Student: The site on this Actinomycetes tail terminator mixes aromatic rings with acidic and basic side chains, largely on loops. How does a binder cover the rings while accommodating the charges?

Tutor: We can explore that with an 87-residue helical minibinder. Every structure and binding outcome here is computed, with nothing measured.

Student: The target sequence is: MAIDIDALLRRVVGDVFAADVRVDYSTEKAPHEHRVRLTDPSGTRHAGLRASYEWFEAVVFDLDVSTALYDYDDEEDDKEAVLRALALVVRAYLDGEGRIVQRRGLLRSSPVLRVEMLGREWELGRRWSRPHYP

The starting binder is: PEEAIRNFIELVELIKTMTPEQKEAVKKAYKKRFKGNEELKDTAGQLLGAALNPGENSPEPEEFEDAVVAEAVAGLKEIAEEVKAAS

Here is the predicted structure of the unmutated complex.
């Protein structure tokens, strides 16, 4: 049976985020049809998660930065692990963690948010980036 | 990095001509190819995602200077070539 990505997203959000975090779900056309906007209790930090069947994204709206992970198999536990990892990164940001640095490109600099989570340093940027493992 | 960029462009072109069944074969093969190196495997997954959805969330040219990116692209291109040759 195909995995219900909307239900998965809602379960992960319910598990990871405290009740005082504002949670606003939406559904869009593919890709990234399942979305949630998350706002910390003070209303000062805004982030989100986006999910398709194979594409999962964490977004920090305050900085217009993001990162994505992919899982191409039909194993719900594998997709849940990916989405939960991204959710924990977002939670860290909403809790006031994270460092903002500038990344030099060939033509321009752009902000990068770095968050330590699950034994690795996550980078969310305006440009594509790969994960970096210690 | 010129070779890695060329490999990525060729990967995109190979994927573009694939049937859904061929694309599924690539998706199943890359995890096995990069087994034992989680960083490489996850990087390959992102590069495959970019090739499957060209024009969305694609690496900038300077990203191909990274040896991990270059190795992941080369491996994905080999997988795509093998899948095309088998069909």
């Amino acid at each position: 049976m195909a995995i219900d990505i909307d239900a998965l997203l809602r379960r992960v959000v319910g598990d990871v985020f405290a009740a005082d975090v504002r949670v606003d779900y939406s559904t869009e056309k593919a890709p990234h049809e399942h979305r949630v906007r998350l706002t910390d209790p003070s209303g000062t930090r805004h982030a989100g998660l986006r999910a398709s069947y194979e594409w999962f994204e964490a977004v920090v709206f305050d900085l217009d930065v993001s990162t994505a992970l992919y899982d191409y198999d039909d194993e719900e536990d594998d997709k849940e692990a990916v989405l939960r990892a991204l959710a924990l990164v977002v939670r860290a940001y909403l809790d006031g963690e994270g460092r903002i640095v500038q990344r030099r490109g060939l033509l321009r600099s752009s902000p990068v948010l770095r968050v330590e989570m699950l034994g690795r340093e996550w980078e969310l940027g305006r440009r594509w980036s790969r994960p970096h493992y210690p | 990095p010129e070779e890695a960029i060329r490999n990525f462009i060729e990967l995109v072109e190979l994927i573009k001509t694939m049937t859904p069944e061929q694309k599924e074969a690539v998706k199943k093969a890359y995890k096995k190819r990069f087994k034992g190196n989680e960083e490489l495997k996850d990087t390959a997954g992102q590069l495959l995602g970019a090739a499957l959805n060209p024009g969305e969330n694609s690496p900038e040219p300077e990203e191909f200077e990274d040896a991990v990116v270059a190795e992941a692209v080369a491996g994905l291109k080999e997988i795509a070539e093998e899948v095309k040759a088998a069909s």

Taking that as the current lead, does L47D/P59V in the binder tighten or loosen predicted binding?

Tutor: It loosens it. Binder L47 in helix 3 and loop residue P59 both rest against target W128, and the variant has no reliable pose. Aspartate is a poor partner for an indole face, and valine lacks proline's rigidity, so either could be responsible.

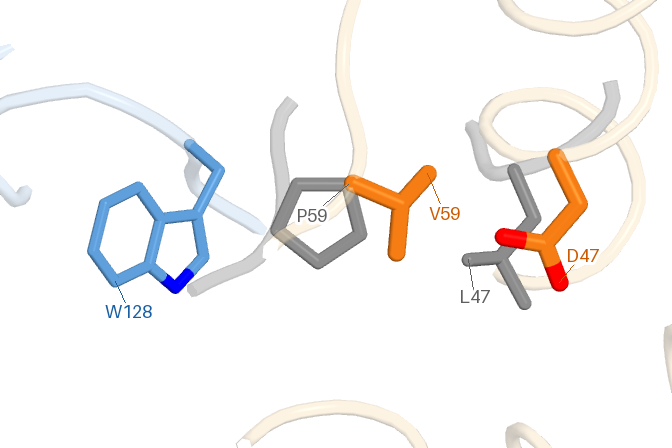
L47D/P59V beside target W128, with old side chains gray, new ones orange and target residues blue, as in all the close-ups. In every panel, a dashed line is a polar contact in that particular model; a bond that most other predictions lack is treated as absent in the text.

Student: Is Q46L/N57D expected to bind more tightly than the current lead?

Tutor: No, less tightly. In helix 3, leucine touches target A68, Y70, W128 and R130 but gives up glutamine's hydrogen bond to the A68 backbone. In the binder's loop, aspartate only grazes W128, where asparagine packed against it. The two effects cannot be separated here.

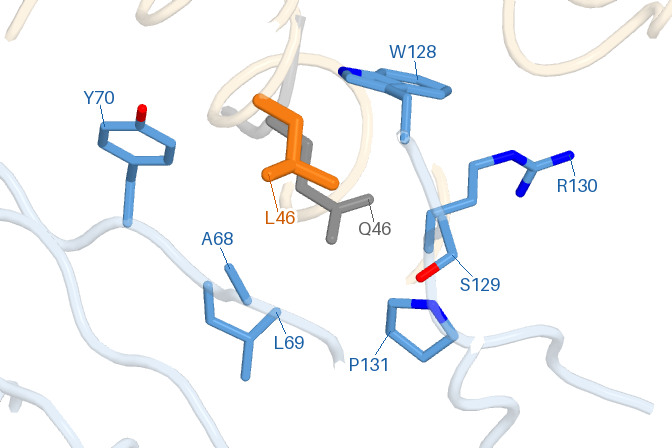
Q46L among target A68, Y70, W128 and R130.

Student: Which way does E39I/D66W shift predicted affinity?

Tutor: Sharply downward, with no dependable pose. Binder E39 in helix 3 and loop residue D66 both form salt bridges with target R130. Hydrophobic replacements cannot do that, which probably leaves the arginine poorly compensated.

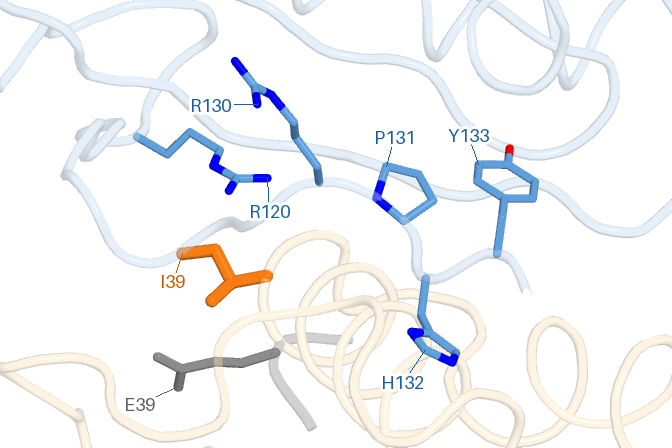
E39I near target R130 and Y133.

Student: True or false: E38M/D66R changes predicted binding very little.

Tutor: False; it deteriorates, and the binder shifts. Position 38 in helix 3 leaves target Y133 and just brushes R120. Arginine at 66 forfeits the bridge to target R130 and sits near R103, a like charge. Binder E39 loses its hold on R130 and Y133 too.

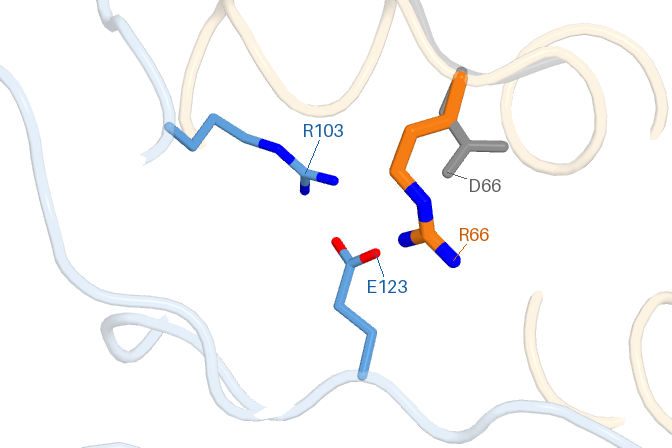
D66R with target R103 and E123, the old binder laid onto the new pose.

Student: With E24Q/E63R, is binding tightened or loosened?

Tutor: Loosened, according to the model. Glutamine in helix 2 removes a negative charge close to target E54. Arginine in helix 4 keeps glutamate's packing on target W128 but brings a positive charge near R103, and that repulsion may outweigh any relief.

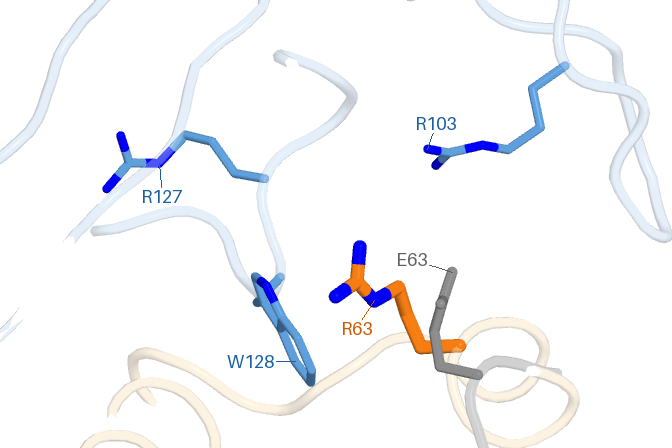
E63R near target R103, R127 and W128.

Student: Does the K27Y/E56V variant bind more tightly than the current lead?

Tutor: No, far less tightly in the prediction, and its placement is uncertain. Binder K27 in helix 2 lies against target Y72 and pairs with E54, a salt bridge tyrosine cannot make. Loop residue E56, which touched target W55, changes too and may share the blame.

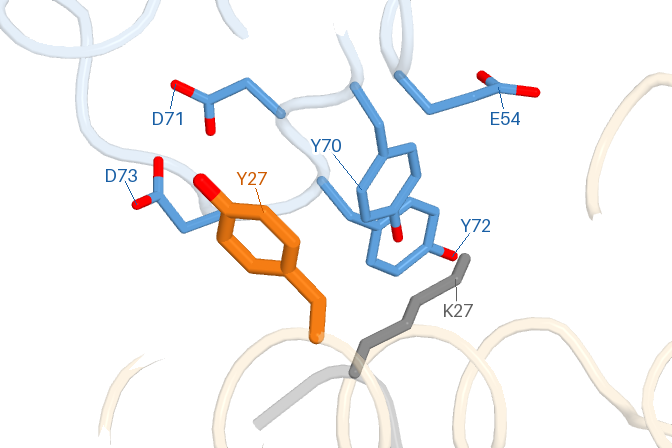
K27Y near target E54 and Y72.

Student: What is your prediction for affinity with Q46M/E56L?

Tutor: It likely drops. Methionine reaches target Y70, W128, S129 and R130 without glutamine's hydrogen bond to A68. Leucine at 56 gives up target W55 and hardly meets P31. Adding hydrophobic side chains evidently does not guarantee a better fit.

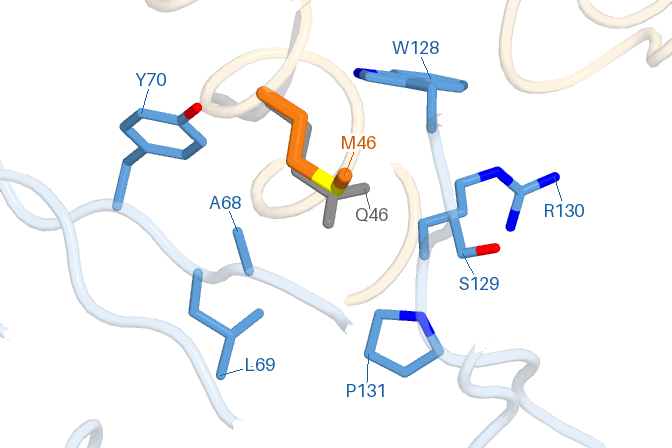
Q46M among target Y70, W128, S129 and R130.

Student: True or false: E24N/K27E makes little difference.

Tutor: False; predicted binding deteriorates badly, and no convincing complex forms. Asparagine removes one acid near target E54, but glutamate introduces another exactly where lysine supplied the salt bridge. The charge reversal is the likelier culprit.

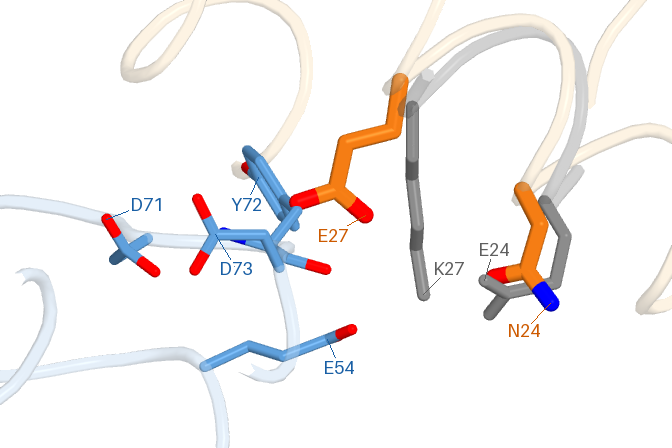
E24N/K27E near target E54, Y72 and D73, the variant laid onto the earlier design's pose.

Student: Does K31I/L48F tighten or loosen the modelled binding?

Tutor: It loosens it greatly, leaving the pose unresolved. Isoleucine in helix 2 cannot keep lysine's salt bridge to target D73. In helix 3, phenylalanine may be too bulky for the spot where leucine meets target Y72.

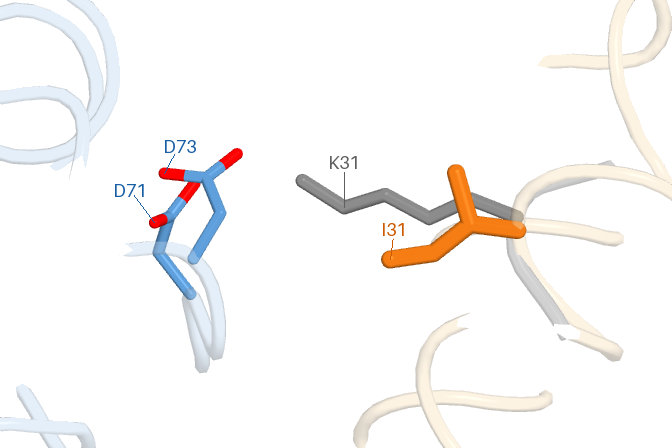
K31I near target D71 and D73, the variant laid onto the earlier design's pose.

Student: Is E39S/V69P predicted to bind more tightly?

Tutor: No, less tightly, and in a shifted pose. Serine loses glutamate's bridge to target R130 and its contacts with Y133, merely skimming R120. Proline has no lasting contact where valine covered target W128 and R130, and it may also distort helix 5.

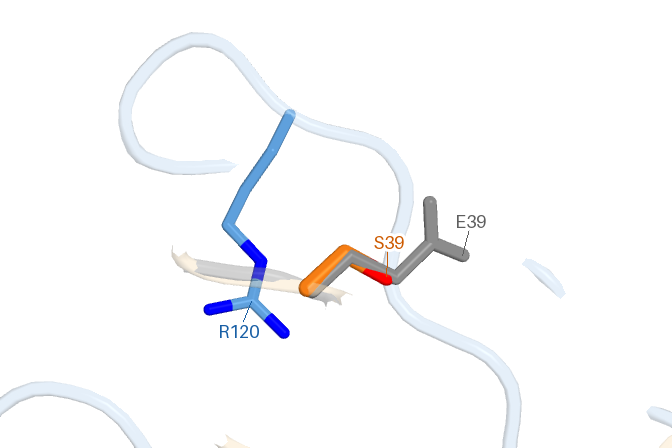
E39S near target R120, the old binder laid onto the new pose.

Student: In which direction does G45A move affinity?

Tutor: Upward, the prediction says, so this design becomes the current lead. Both residues hydrogen-bond to target Y72 through their backbone, so the contacts don't explain the gain. Alanine favors a helix more than glycine does and may steady helix 3.

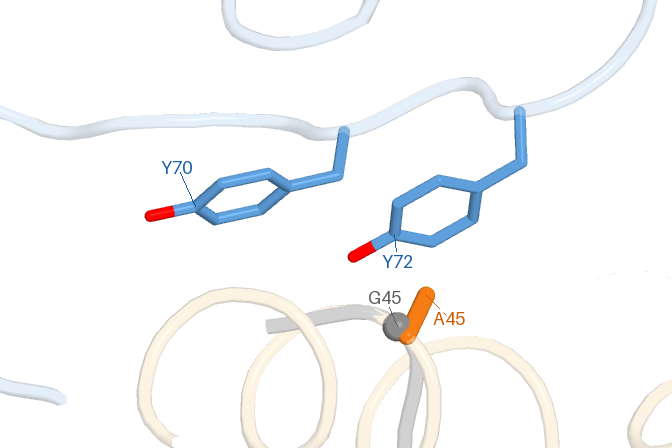
G45A beside target Y70 and Y72.

Student: True or false: against this new lead, G49L/E60I changes binding very little.

Tutor: False; computed binding deteriorates sharply, with no trustworthy pose. Binder G49 in helix 3 comes close enough for its backbone to hydrogen-bond to target Y72, and leucine's branched hydrocarbon may fit poorly there. Isoleucine also replaces a loop glutamate that lay against target R127.

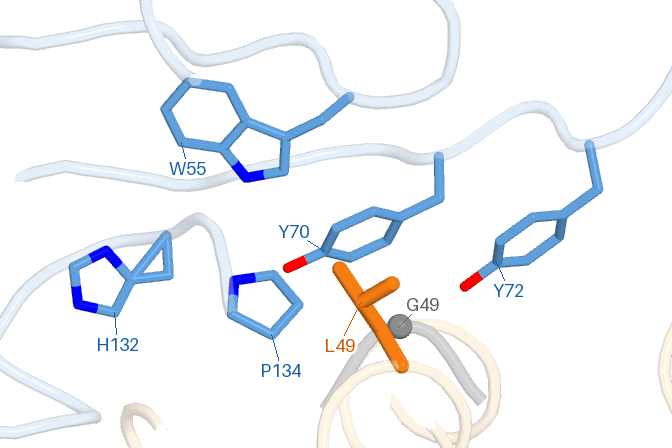
G49L near target W55, Y70 and Y72.

Student: With E38F/T43V, is binding tightened or loosened?

Tutor: Much loosened, by the look of the prediction. In helix 3, phenylalanine packs against target Y133, which glutamate now only grazes, and valine adds P131 to threonine's contact with R130. Binder E39 loses its hydrogen bond to the Y133 backbone, but the contacts hardly explain so large a drop.

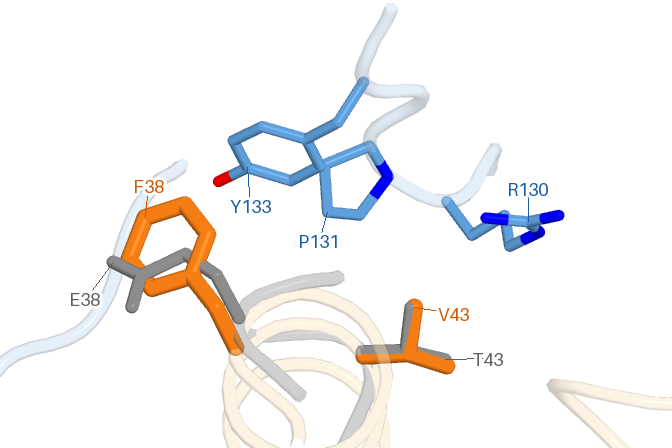
E38F/T43V near target R130, P131 and Y133.

Student: Does E38V/A45V bind more tightly than the current lead?

Tutor: No, less tightly in the model. Position 38 still scarcely reaches target Y133. Valine at 45 presses against target Y70 and Y72, but the backbone hydrogen bonds from binder positions 45 and 49 to Y72 disappear. Its extra bulk may hold the helix away.

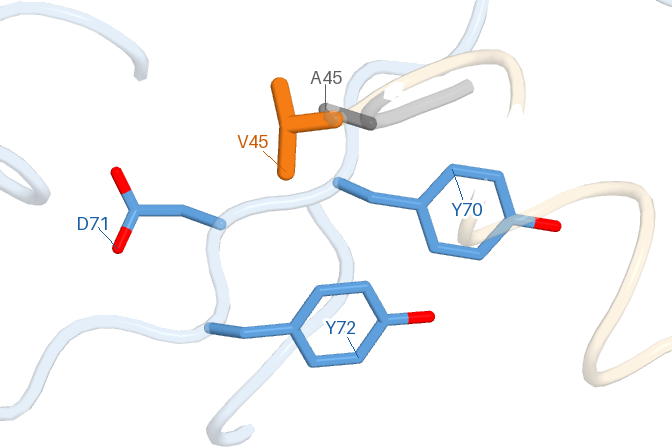
A45V beside target Y70 and Y72.

Student: Which way does Y30L/Q46L shift affinity?

Tutor: Predicted affinity rises, and both substitutions join the lead. Leucine at 30, in helix 2, keeps tyrosine's contact with target Y72. L46 gives up the A68 hydrogen bond and lies against target Y70, W128 and P131. Binder K28 gains a bridge to target D74 and a hydrogen bond to the Y72 backbone. Q46L fared worse alongside N57D, so its effect may depend on context, or its partners may drive both results.

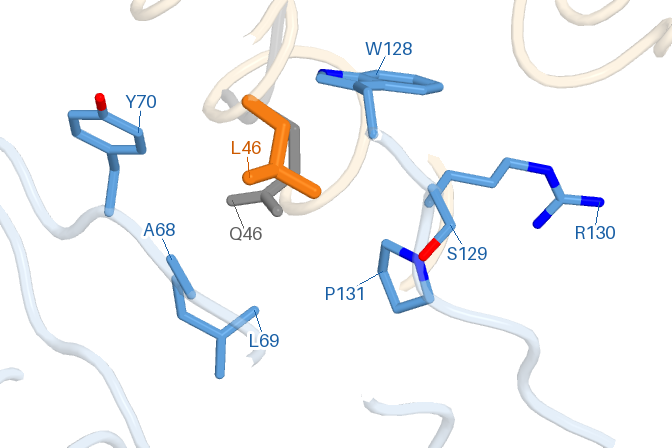
Q46L among target Y70, W128 and P131.

Student: True or false: G49N/E63D leaves binding much as it is in the current lead.

Tutor: False; predicted binding improves, and both are carried forward. Asparagine keeps the backbone bond to target Y72 while adding packing and a hydrogen bond to Y70, a polar link leucine could not offer. Aspartate stays against target W128 and gains a salt bridge to R127. Either could outweigh the lost bridge between binder K31 and target D73.

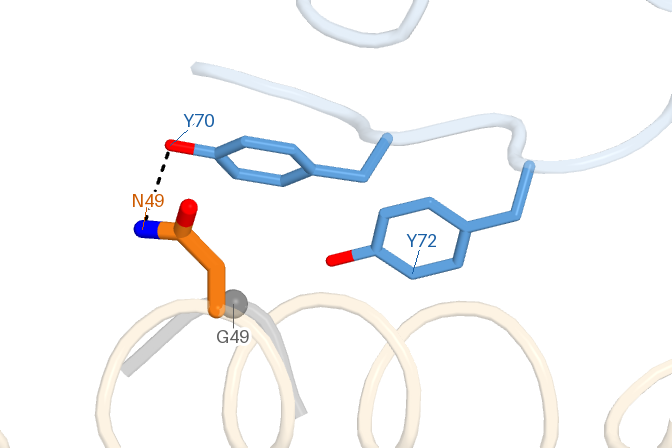
G49N beside target Y70 and Y72.

Student: Does V68L tighten or loosen binding?

Tutor: It is predicted to loosen it greatly. Valine in helix 5 rests on target R130, whereas leucine finds no stable contact. Binder E38 also loses its packing on target Y133, and E39 its hydrogen bond there. This lone substitution suggests that shape matters here, since both side chains are hydrophobic.

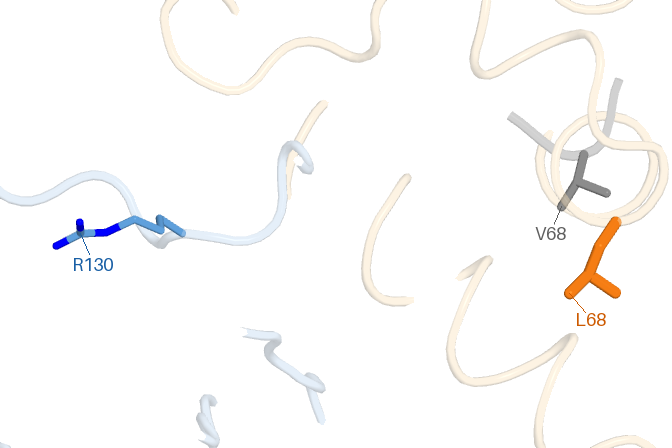
V68L near target R130.

Student: Is L48F/N57W expected to bind more tightly than the current lead?

Tutor: No, far less tightly, and it cannot be placed reliably. In this lead, binder N57 packs against target W128 and hydrogen-bonds to its backbone, an arrangement tryptophan probably cannot copy. L48F, beside target Y72, again features in a large loss, though never by itself.

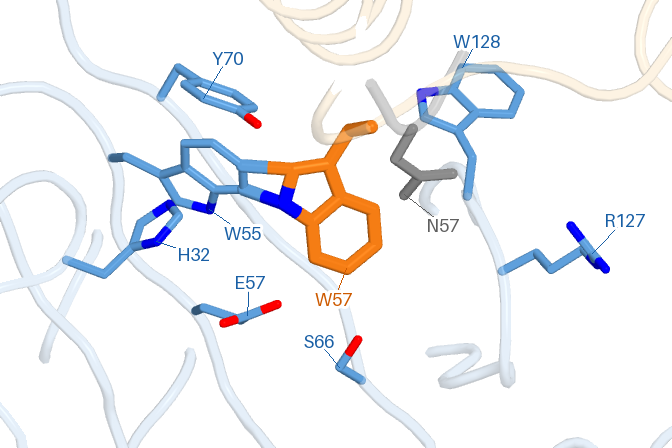
N57W near target W55, Y70, R127 and W128.

Student: What does K27M/A45R do to predicted affinity?

Tutor: It falls steeply, with no credible pose. Methionine resembles lysine in shape but lacks the charge to pair with target E54. Arginine puts a long side chain where alanine tucks against target Y70 and Y72, probably crowding them.

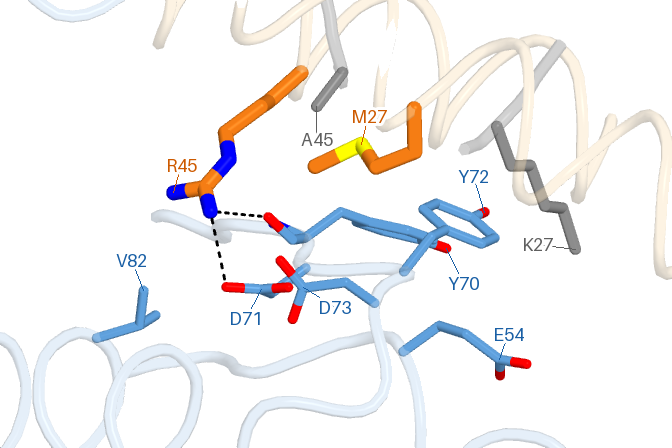
K27M/A45R near target E54, Y70 and Y72.

Student: Which design is best overall?

Tutor: The one carrying Y30L/G45A/Q46L/G49N/E63D, which has a confidently modelled interface and is predicted to bind far better than the start.

Its sequence is: PEEAIRNFIELVELIKTMTPEQKEAVKKALKKRFKGNEELKDTAALLLNAALNPGENSPEPEDFEDAVVAEAVAGLKEIAEEVKAAS

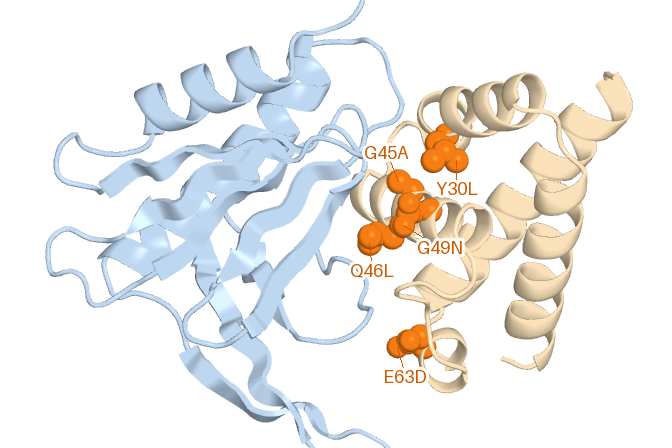
The final complex, with the target pale blue, the binder pale orange and side chains that differ from the start as orange spheres.

Student: So what does this target want from a binder?

Tutor: The predictions favor a close fit against its rings, with matching charges on either side. Around target Y70 and Y72, they favor a small alanine at binder position 45, a hydrogen-bonding asparagine at 49, and leucines at 30, 46 and 48. Target W128 is covered by binder L46, L47, P59 and V69, with N57 bonding to its backbone.

Binder lysines at 27, 28 and 31 suit the acidic patch of target E54, D74 and D78. Binder acids at 39 and 66 suit target R130, as do those at 62 and 63 for R127. Valine at 68 also rests on R130, while binder E39 and D42 hydrogen-bond to target Y133.

The predictions argue against removing the charge at binder 27 or 39, placing arginine at 63 or 66, going larger than alanine at 45, and adding bulk at 48, 57 or 68. Most of this rests on paired substitutions, so the clearest individual preferences are alanine over glycine at 45 and valine over leucine at 68.